Replacements in an antibody Fv against bacterial transaldolase

The target was bacterial transaldolase, possibly a single domain of it: MKFFIDTANIEQIKEAKDLGILAGVTTNPSLVAKEGVDFHDRLREITSVVTEDSVSAEVIALDAEGMIKEGKELAAIAPNITVKVPMTTEA

The starting Fv, with each chain numbered sequentially, was: VH: EVQLVESGGGLVQPGGSLRLSCATSGYTFTDYIIHWMRQAPGKGLEWVAGINSKTGKKSHNQRFMDRFTISVDKSTSTAYMQMNSLRAEDTAVYYCARNFFGGPPIESSGFDVWGQGTLVTVSS VL: DIQMTQSPSSLSASVGDRVTITCRASQDVVYRLNWYQQKPGKAPKLLIYYADYLESGVPSRFSGSGSGTDYTLTISSLQPEDFATYYCQQKWDYPYTFGQGTKVEIK

Predicted starting complex, target first:
């Protein structure tokens, strides 16, 4: 049985991969900030370890143009990235 | 007010060493990466290295990593660059600049505040 | 290394002119492109970050545009204080690199 893990901690990701239980990784800028690292740099690190399984990354820009540009950046880091766009509200 | 102030530049002979300091104030030191750039007289800008002020994680331009090492002291909010085995071509103004790392890609892009620079002259 | 090539290397212009400076990267830098202004004897000053975001306190006559490998800095109406050297800088991949600079001089 394999799991998605919600983290930005590279050692946790490596451990889960080594145990053979990793189905994918989900992360976001807030989780990466807790690690004290740059989001772009950490996402490159994660995708260098997790090359075949899904890596979901969330954008947090507050306007549509910013979300689109951030999404394009994150998708360009590696082919296995899925970009998640939060819905901020509104009807 | 946010300030970065470089010091420690000067005249040195080839093969000599200098230690540059980047004293910071007016902001939360551990929210930023400190980058070092240099600019030879009449030339463009060159990125030398960067260090995460919170974790101490370093990134180096390979051109310099055997001779230049960087560090931070969180208790004094100061970054350092130790330059060894200096050569004439290392003559330049050296700048430090801050770069936010705790937010989304847009907010982390620019080097928003630079010091005034410190001149290193390596004369043969 | 990602090479950043600016065009032109220098230009002469009059106050009020529209000035366009281009920056070409040797590979896609995906909006991780900043612009700096530097006056003689001074440190660089951030103007534009993430391709087209205006830094706080920078006049609105400065704007950035572009994507992929091609980015542009525009000054819509050149002012006397805008005579300086301008640098683009990519932050896509290490080592971070700057363009060679574009010197804007008074005609």
């Amino acid at each position: 049985m394999k799991f998605f893990i919600d983290t930005a901690n590279i050692e946790q990701i490596k451990e889960a991969k080594d145990l053979g239980i990793l189905a994918g990784v989900t992360t976001n800028p807030s989780l990466v900030a807790k690690e004290g690292v740059d989001f772009h740099d950490r996402l490159r690190e994660i995708t260098s370890v997790v090359t075949e399984d899904s890596v979901s990354a969330e954008v947090i820009a507050l306007d549509a143009e910013g979300m689109i540009k951030e999404g394009k950046e994150l998708a360009a880091i590696a082919p296995n990235i899925t970009v998640k766009v939060p819905m901020t509200t509104e009807a | 007010e946010v300030q970065l102030v470089e010091s420690g530049g000067g005249l040195v002979q080839p093969g000599g060493s200098l230690r540059l300091s980047c004293a910071t104030s007016g902001y939360t030191f551990t929210d930023y990466i400190i980058h070092w750039m240099r600019q030879a007289p009449g030339k463009g800008l060159e990125w030398v290295a960067g260090i995460n002020s919170k974790t101490g994680k370093k990134s180096h331009n390979q051109r310099f990593m055997d001779r230049f090492t960087i560090s931070v002291d969180k208790s004094t909010s100061t970054a350092y660059m130790q330059m060894n085995s200096l050569r004439a071509e290392d003559t330049a103004v050296y700048y430090c600049a801050r770069n936010f790392f705790g937010g989304p890609p847009i907010e982390s892009s620019g080097f928003d505040v630079w010091g005034q620079g410190t001149l290193v002259t390596v004369s043969s | 290394d990602i090479q950043m090539t600016q065009s032109p290397s220098s230009l002469s212009a009059s106050v009020g002119d529209r000035v366009t400076i281009t920056c070409r990267a040797s590979q896609d830098v995906v909006y991780r492109l900043n612009w700096y202004q530097q006056k003689p004897g001074k440190a660089p000053k951030l103007l534009i970050y993430y391709a087209d975001y205006l830094e706080s306190g920078v006049p609105s006559r400065f704007s950035g545009s572009g994507s992929g490998t091609d980015y542009t800095l525009t000054i819509s109406s050149l002012q006397p204080e805008d005579f300086a050297t301008y640098y683009c800088q990519q932050k896509w991949d290490y080592p971070y690199t700057f363009g060679q600079g574009t010197k804007v001089e008074i005609k």

All structures and binding outcomes here were computed, and none was measured.

The first step, light-chain Tyr31→Glu, was expected to hurt badly. The tyrosine had rested against target Lys69 and Lys72, and with glutamate the Fv could not be placed reliably. An acid might seem suited to lysines, but the ring's packing along their side chains probably mattered more.

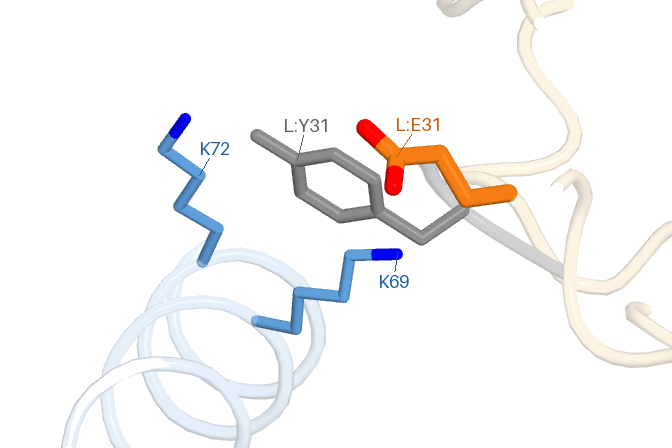
Light-chain Tyr31→Glu, with the old side chain gray, the new one orange, and target Lys69 and Lys72 blue. Each close-up shows one of several predicted models, with close polar atoms joined by dashes; a bond that most other predictions lack is treated as absent in the text.

Heavy-chain Pro104→Tyr + Ile106→Tyr was predicted to destabilize the complex severely. In the parent's CDR-H3, Pro104 lay against target Ile60, while Ile106 contacted target Gly66 and Glu70 and hydrogen-bonded to the latter through its backbone. No dependable binding geometry emerged. The larger rings may have crowded the site, though neither could be blamed alone.

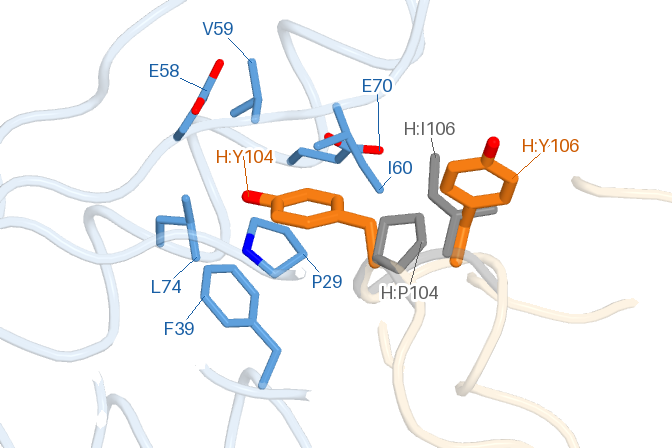
Heavy-chain Pro104→Tyr + Ile106→Tyr, with target residues including Phe39, Ile60 and Glu70.

Heavy-chain Thr55→Lys left predicted stability about the same. The threonine, in CDR-H2, had touched target Gly36; lysine also reached target Glu35 and hydrogen-bonded to the backbone of Lys34. The added contacts brought no clear benefit, and the parent was retained.

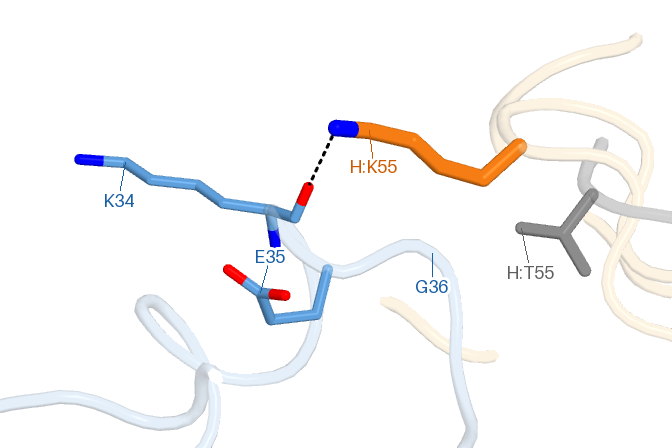
Heavy-chain Thr55→Lys beside target Lys34, Glu35 and Gly36.

Light-chain Tyr53→Gln was expected to hurt. This CDR-L2 tyrosine had leaned on target Lys69, and the variant's placement was uncertain. Glutamine presumably offered less packing surface than the ring.

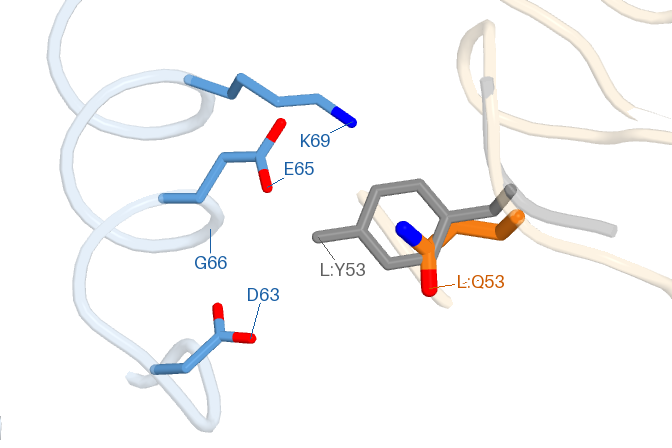
Light-chain Tyr53→Gln with target Asp63, Glu65, Gly66 and Lys69.

Heavy-chain Pro105→Asn + Glu107→Arg was predicted to stabilize the complex and became the parent. Asn105 kept proline's contacts with target Phe39, Glu70 and Glu73, adding a backbone hydrogen bond to Glu70 and a side-chain bond to Glu73. Unlike proline, asparagine has donors to offer these acids. Position 107 made no persistent contact before or after, though a positive charge might suit the acidic surface, so the credit could not be divided. Light-chain Tyr53 meanwhile lost contact with target Lys69.

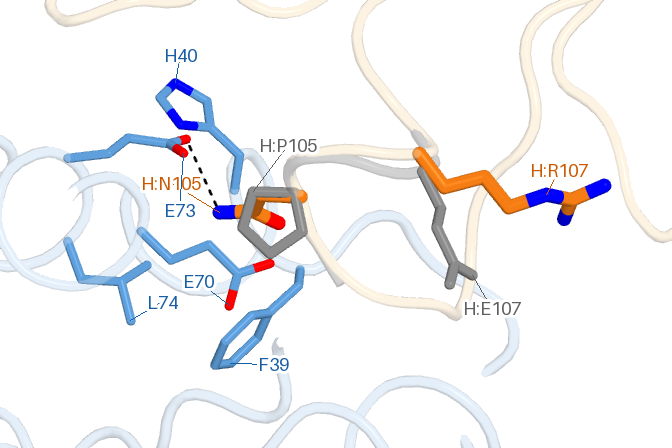
Heavy-chain Pro105→Asn + Glu107→Arg, with target residues including Phe39, Glu70 and Glu73.

Next came light-chain Tyr50→Phe, which was expected to hurt. Tyr50 had lain against target Lys69 and Glu73, hydrogen-bonding to the lysine's backbone and the glutamate's side chain. Phenylalanine gave no trustworthy model of the complex. Since only the hydroxyl was removed, its bonding was probably important.

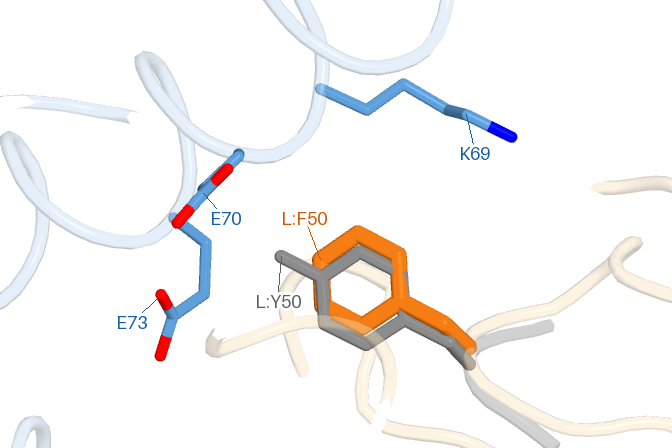
Light-chain Tyr50→Phe beside target Lys69, Glu70 and Glu73.

Heavy-chain Gly102→Ala was predicted to destabilize the complex. Glycine had only grazed target Pro29, Ala33 and Val37, and alanine held no lasting contact, while heavy-chain Ser108 gained a hydrogen bond to target Asp38. The contacts did not explain the result; perhaps CDR-H3 needed glycine's backbone freedom.

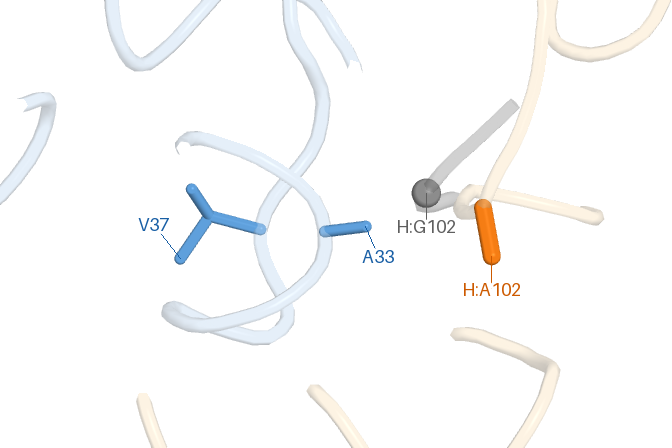
Heavy-chain Gly102→Ala near target Ala33 and Val37.

Together, heavy-chain Asn52→His + light-chain Tyr50→Gln were expected to hurt greatly. Asn52 had hydrogen-bonded to the backbone of target Gly36, and Tyr50 had engaged target Lys69 and Glu73. With separate patches altered and no reliable complex to inspect, either replacement could have been responsible.

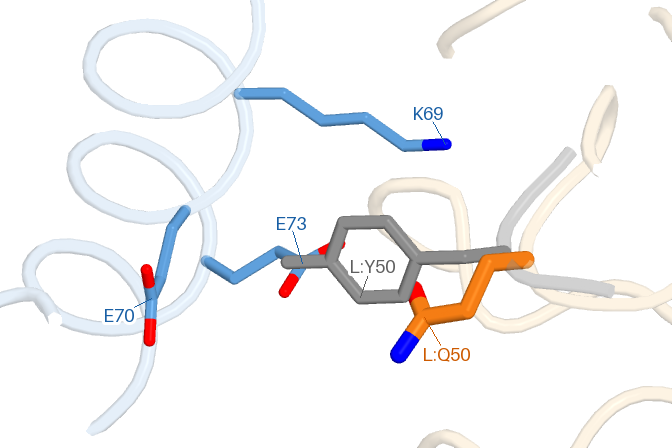
Light-chain Tyr50→Gln with target Lys69, Glu70 and Glu73.

A large destabilization was predicted for light-chain Tyr50→Lys. Lysine could in principle pair with target Glu73, but the Fv found no convincing position. Losing the ring and hydroxyl, while bringing a positive charge near target Lys69, was a plausible cause.

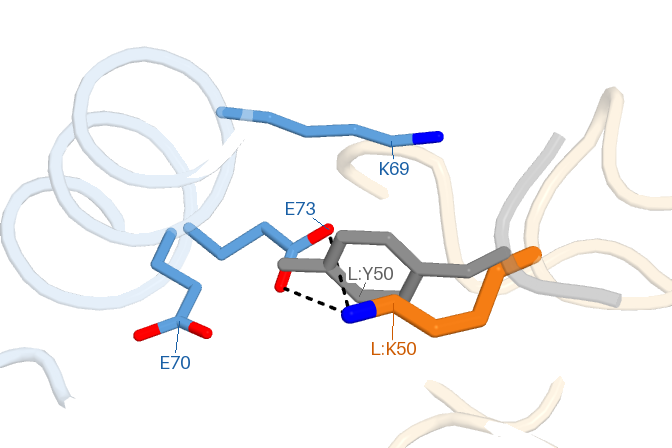
Light-chain Tyr50→Lys alongside target Lys69, Glu70 and Glu73.

Heavy-chain Phe101→His was expected to help and was carried forward. The phenylalanine, in CDR-H3, had covered the target loop at Gly36, Val37 and Asp38. Histidine stayed against Gly36 and Asp38 and added a hydrogen bond to the Gly36 backbone. The polar ring may have been worthwhile because it had a bonding partner in this parent.

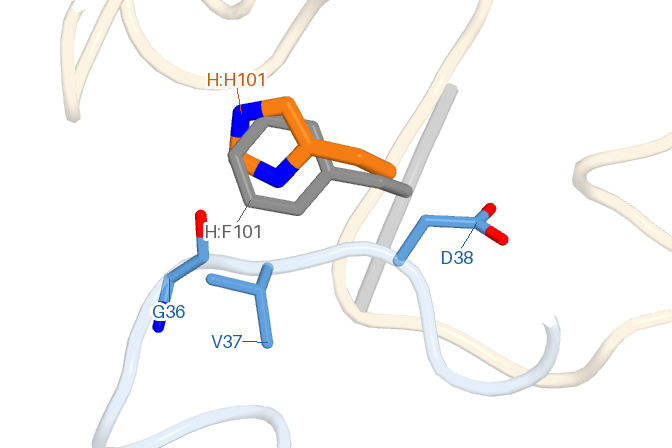
Heavy-chain Phe101→His with target Gly36, Val37 and Asp38.

With heavy-chain Asn105→Pro + light-chain Val30→Ile, the complex was predicted to be destabilized. Asn105 had by now been hydrogen-bonding to target Glu73 and the backbone of His40, whereas proline supplied only packing. Ile30 kept valine's contacts with target Glu73 and Ala76 and added Lys72. The lost bonds offered a possible explanation, but the replacements were not tested separately.

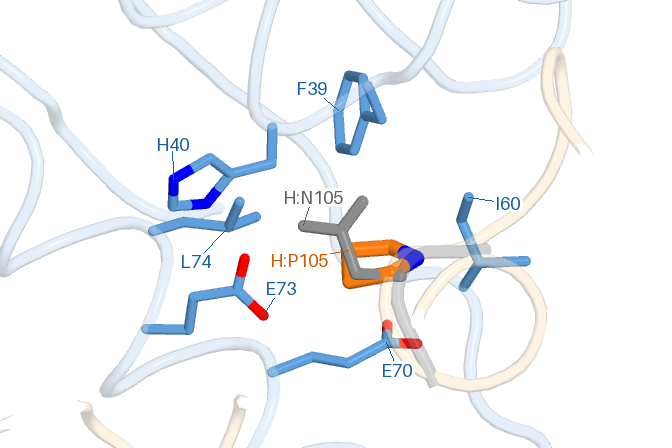
Heavy-chain Asn105→Pro, with target residues including Phe39, His40, Glu70 and Glu73.

Heavy-chain Lys54→Asp was expected to hurt substantially. Lysine had sat against target Gly36, while aspartate made no consistent contact. Elsewhere, heavy-chain His101 lost its bond to Gly36 and heavy-chain Lys57 came near the like-charged target Arg42; some new light-chain packing evidently did not compensate. An acid may have been unwelcome near a target loop flanked by Glu35 and Asp38.

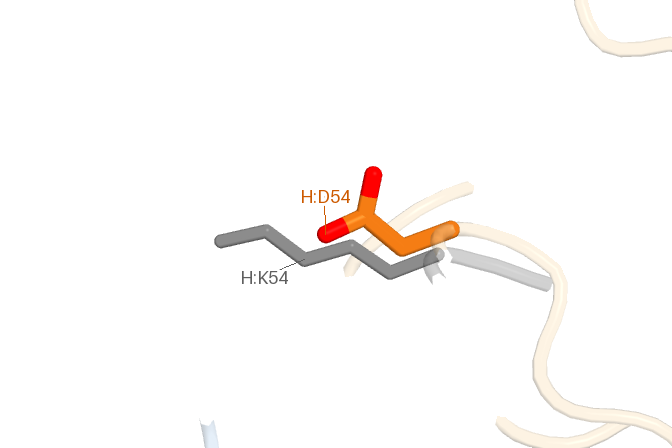
Heavy-chain Lys54→Asp, with the old binder overlaid on the new pose and no target residue near enough to draw.

Light-chain Tyr50→Ile was predicted to destabilize the complex strongly. The parent's tyrosine contacted target Lys69 and Glu73 and hydrogen-bonded to the latter, while the variant had no well-defined binding mode. A branched aliphatic side chain presumably reproduced neither the flat surface nor the bond.

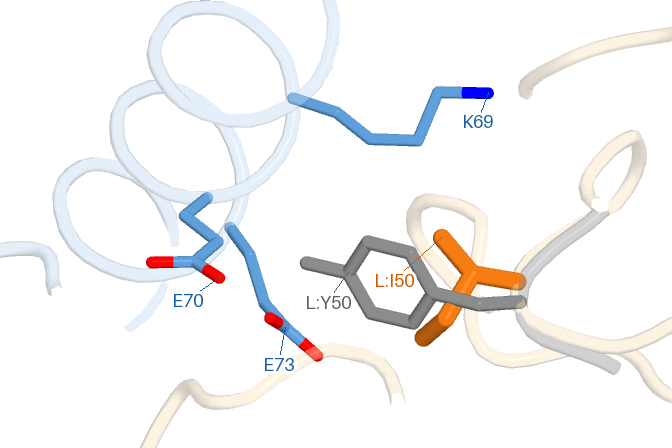
Light-chain Tyr50→Ile near target Lys69, Glu70 and Glu73.

Heavy-chain Asn52→Ser + Thr55→Lys was expected to help, and both replacements entered the parent. The smaller serine preserved the hydrogen bond to the target Gly36 backbone. Where threonine had merely brushed the target, Lys55 formed a salt bridge with Glu35. Heavy-chain Ile33 gained packing against target Val37 and Asp38, and heavy-chain Lys54 bonded to the backbone of target Ala33, although heavy-chain His101 and Asn105 lost their respective bonds to target Gly36 and His40. Thr55→Lys alone had been neutral earlier, so the gain might have come from serine, from the combination or from the changed parent.

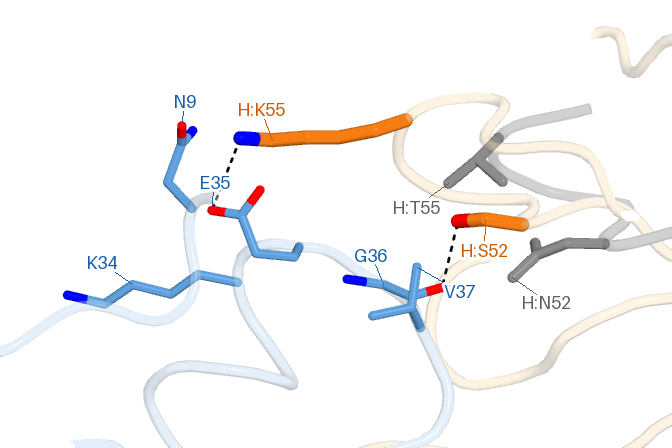
Heavy-chain Asn52→Ser + Thr55→Lys, with target residues including Lys34, Glu35, Gly36 and Val37.

Little change in stability was predicted for heavy-chain Gly103→Thr + Asn105→Pro, and the parent stayed. Glycine had scarcely reached target Pro29, whereas threonine packed against both Pro29 and Ile60. Proline at 105 contacted target Pro29 and Phe39 but gave up the bonds to Glu70 and Glu73, and heavy-chain Ile106 also lost its bond to Glu70. New packing may have offset the lost hydrogen bonding.

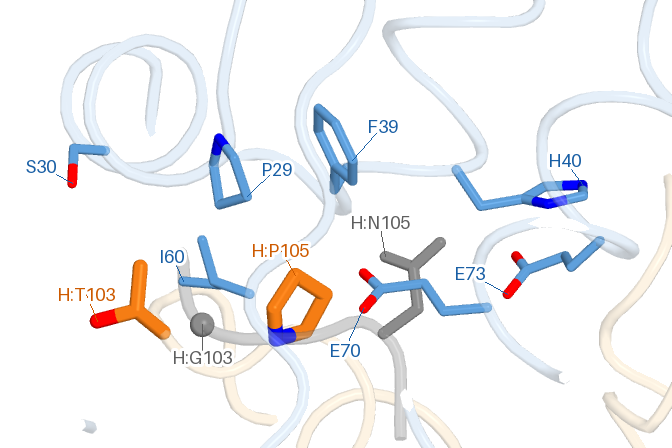
Heavy-chain Gly103→Thr + Asn105→Pro, with target residues including Pro29, Phe39, Ile60, Glu70 and Glu73.

Light-chain Arg32→Ser was expected to hurt severely. This CDR-L1 arginine had formed salt bridges with target Asp38 and Glu73 and rested against His40. Serine hardly reached Glu73, and heavy-chain Asn105 lost its packing against target Phe39 and Glu70. Despite new contacts elsewhere, a long cationic side chain between the acids appeared hard to spare.

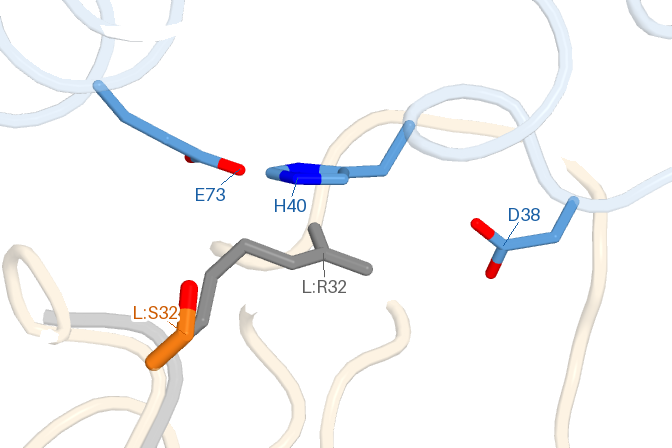
Light-chain Arg32→Ser with target Asp38, His40 and Glu73.

For heavy-chain Gly102→Gln + light-chain Tyr50→Leu, the prediction was a marked destabilization. Glutamine, like glycine, only skimmed target Ala33. Leucine contacted target Lys69 and bonded to it through its own backbone, but lost tyrosine's contacts with Glu70 and Glu73, including the hydrogen bond to Glu73. CDR-H3 also lost contacts with target Phe39 and Glu70. Both positions had been sensitive to single replacements, so both may have contributed.

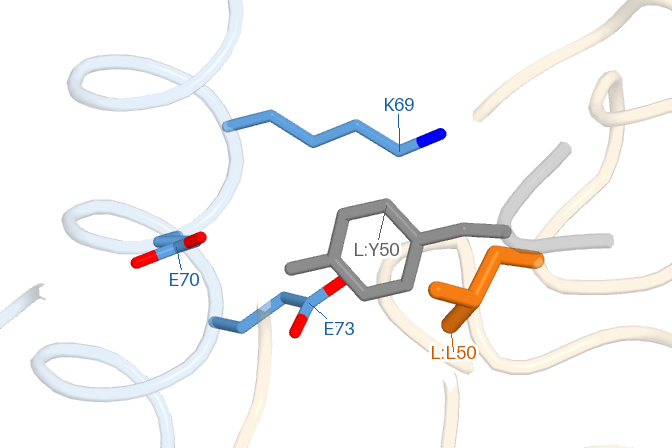
Light-chain Tyr50→Leu beside target Lys69, Glu70 and Glu73.

Heavy-chain His101→Phe, a return to the starting residue, was predicted to stabilize the complex and was kept. Histidine had contacted target Ala33, Gly36 and Val37, and phenylalanine retained Ala33 and Gly36. Histidine's hydrogen bond had already disappeared when CDR-H2 changed, which may have removed the advantage of a polar ring. Changes elsewhere could also have counted: heavy-chain Asn105 gained a side-chain bond to target Glu70 as heavy-chain Ile106 lost its backbone bond there, and light-chain Tyr53 bonded to target Asp63.

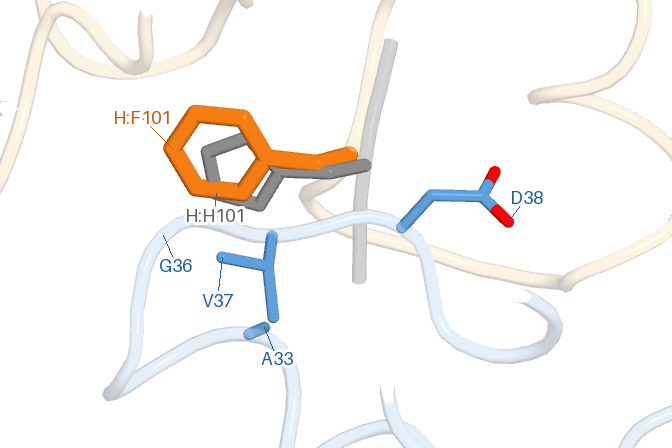
Heavy-chain His101→Phe with target Ala33, Gly36, Val37 and Asp38.

That step gave the best design, predicted to form a far more stable complex than the starting Fv. Its net changes were heavy-chain Asn52→Ser + Thr55→Lys + Pro105→Asn + Glu107→Arg, and its sequence was: VH: EVQLVESGGGLVQPGGSLRLSCATSGYTFTDYIIHWMRQAPGKGLEWVAGISSKKGKKSHNQRFMDRFTISVDKSTSTAYMQMNSLRAEDTAVYYCARNFFGGPNIRSSGFDVWGQGTLVTVSS VL: DIQMTQSPSSLSASVGDRVTITCRASQDVVYRLNWYQQKPGKAPKLLIYYADYLESGVPSRFSGSGSGTDYTLTISSLQPEDFATYYCQQKWDYPYTFGQGTKVEIK

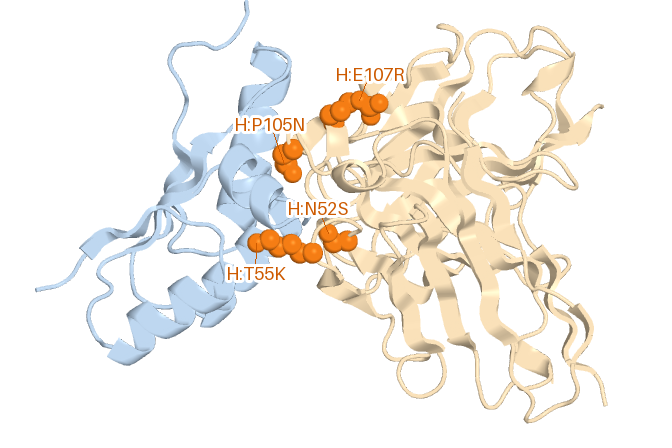
The whole final complex, with the target pale blue, the binder pale orange and side chains that differ from the start as orange spheres.

Overall, the predictions favored positive charges and hydrogen-bond donors facing the target's acids. Target Glu73 was central, engaged by light-chain Arg32, light-chain Tyr50 and heavy-chain Asn105. Arg32 also bridged to target Asp38, and every variant lacking Tyr50 fared worse, even with phenylalanine. At heavy-chain 105 a donor seemed preferable, although proline broke even alongside Thr103. Around these, the favored residues were tyrosines at light-chain 31 and 53 and the nonpolar heavy-chain Pro104 and Ile106. Light-chain Trp92, against target His40, Arg44, Ala76 and Ile77, and light-chain Tyr94, bonded to target Asp41, were in the interface at both start and finish but went untested.

Around target Gly36, the predictions favored heavy-chain Ser52 bonding to the backbone, together with lysines at 54 and 55, the latter paired with target Glu35. The preferred ring at heavy-chain 101 depended on its surroundings and was phenylalanine in the final setting. The predictions argued against acids at light-chain 31 or heavy-chain 54, a short side chain at light-chain 32, paired tyrosines at heavy-chain 104 and 106, and adding a side chain to heavy-chain Gly102.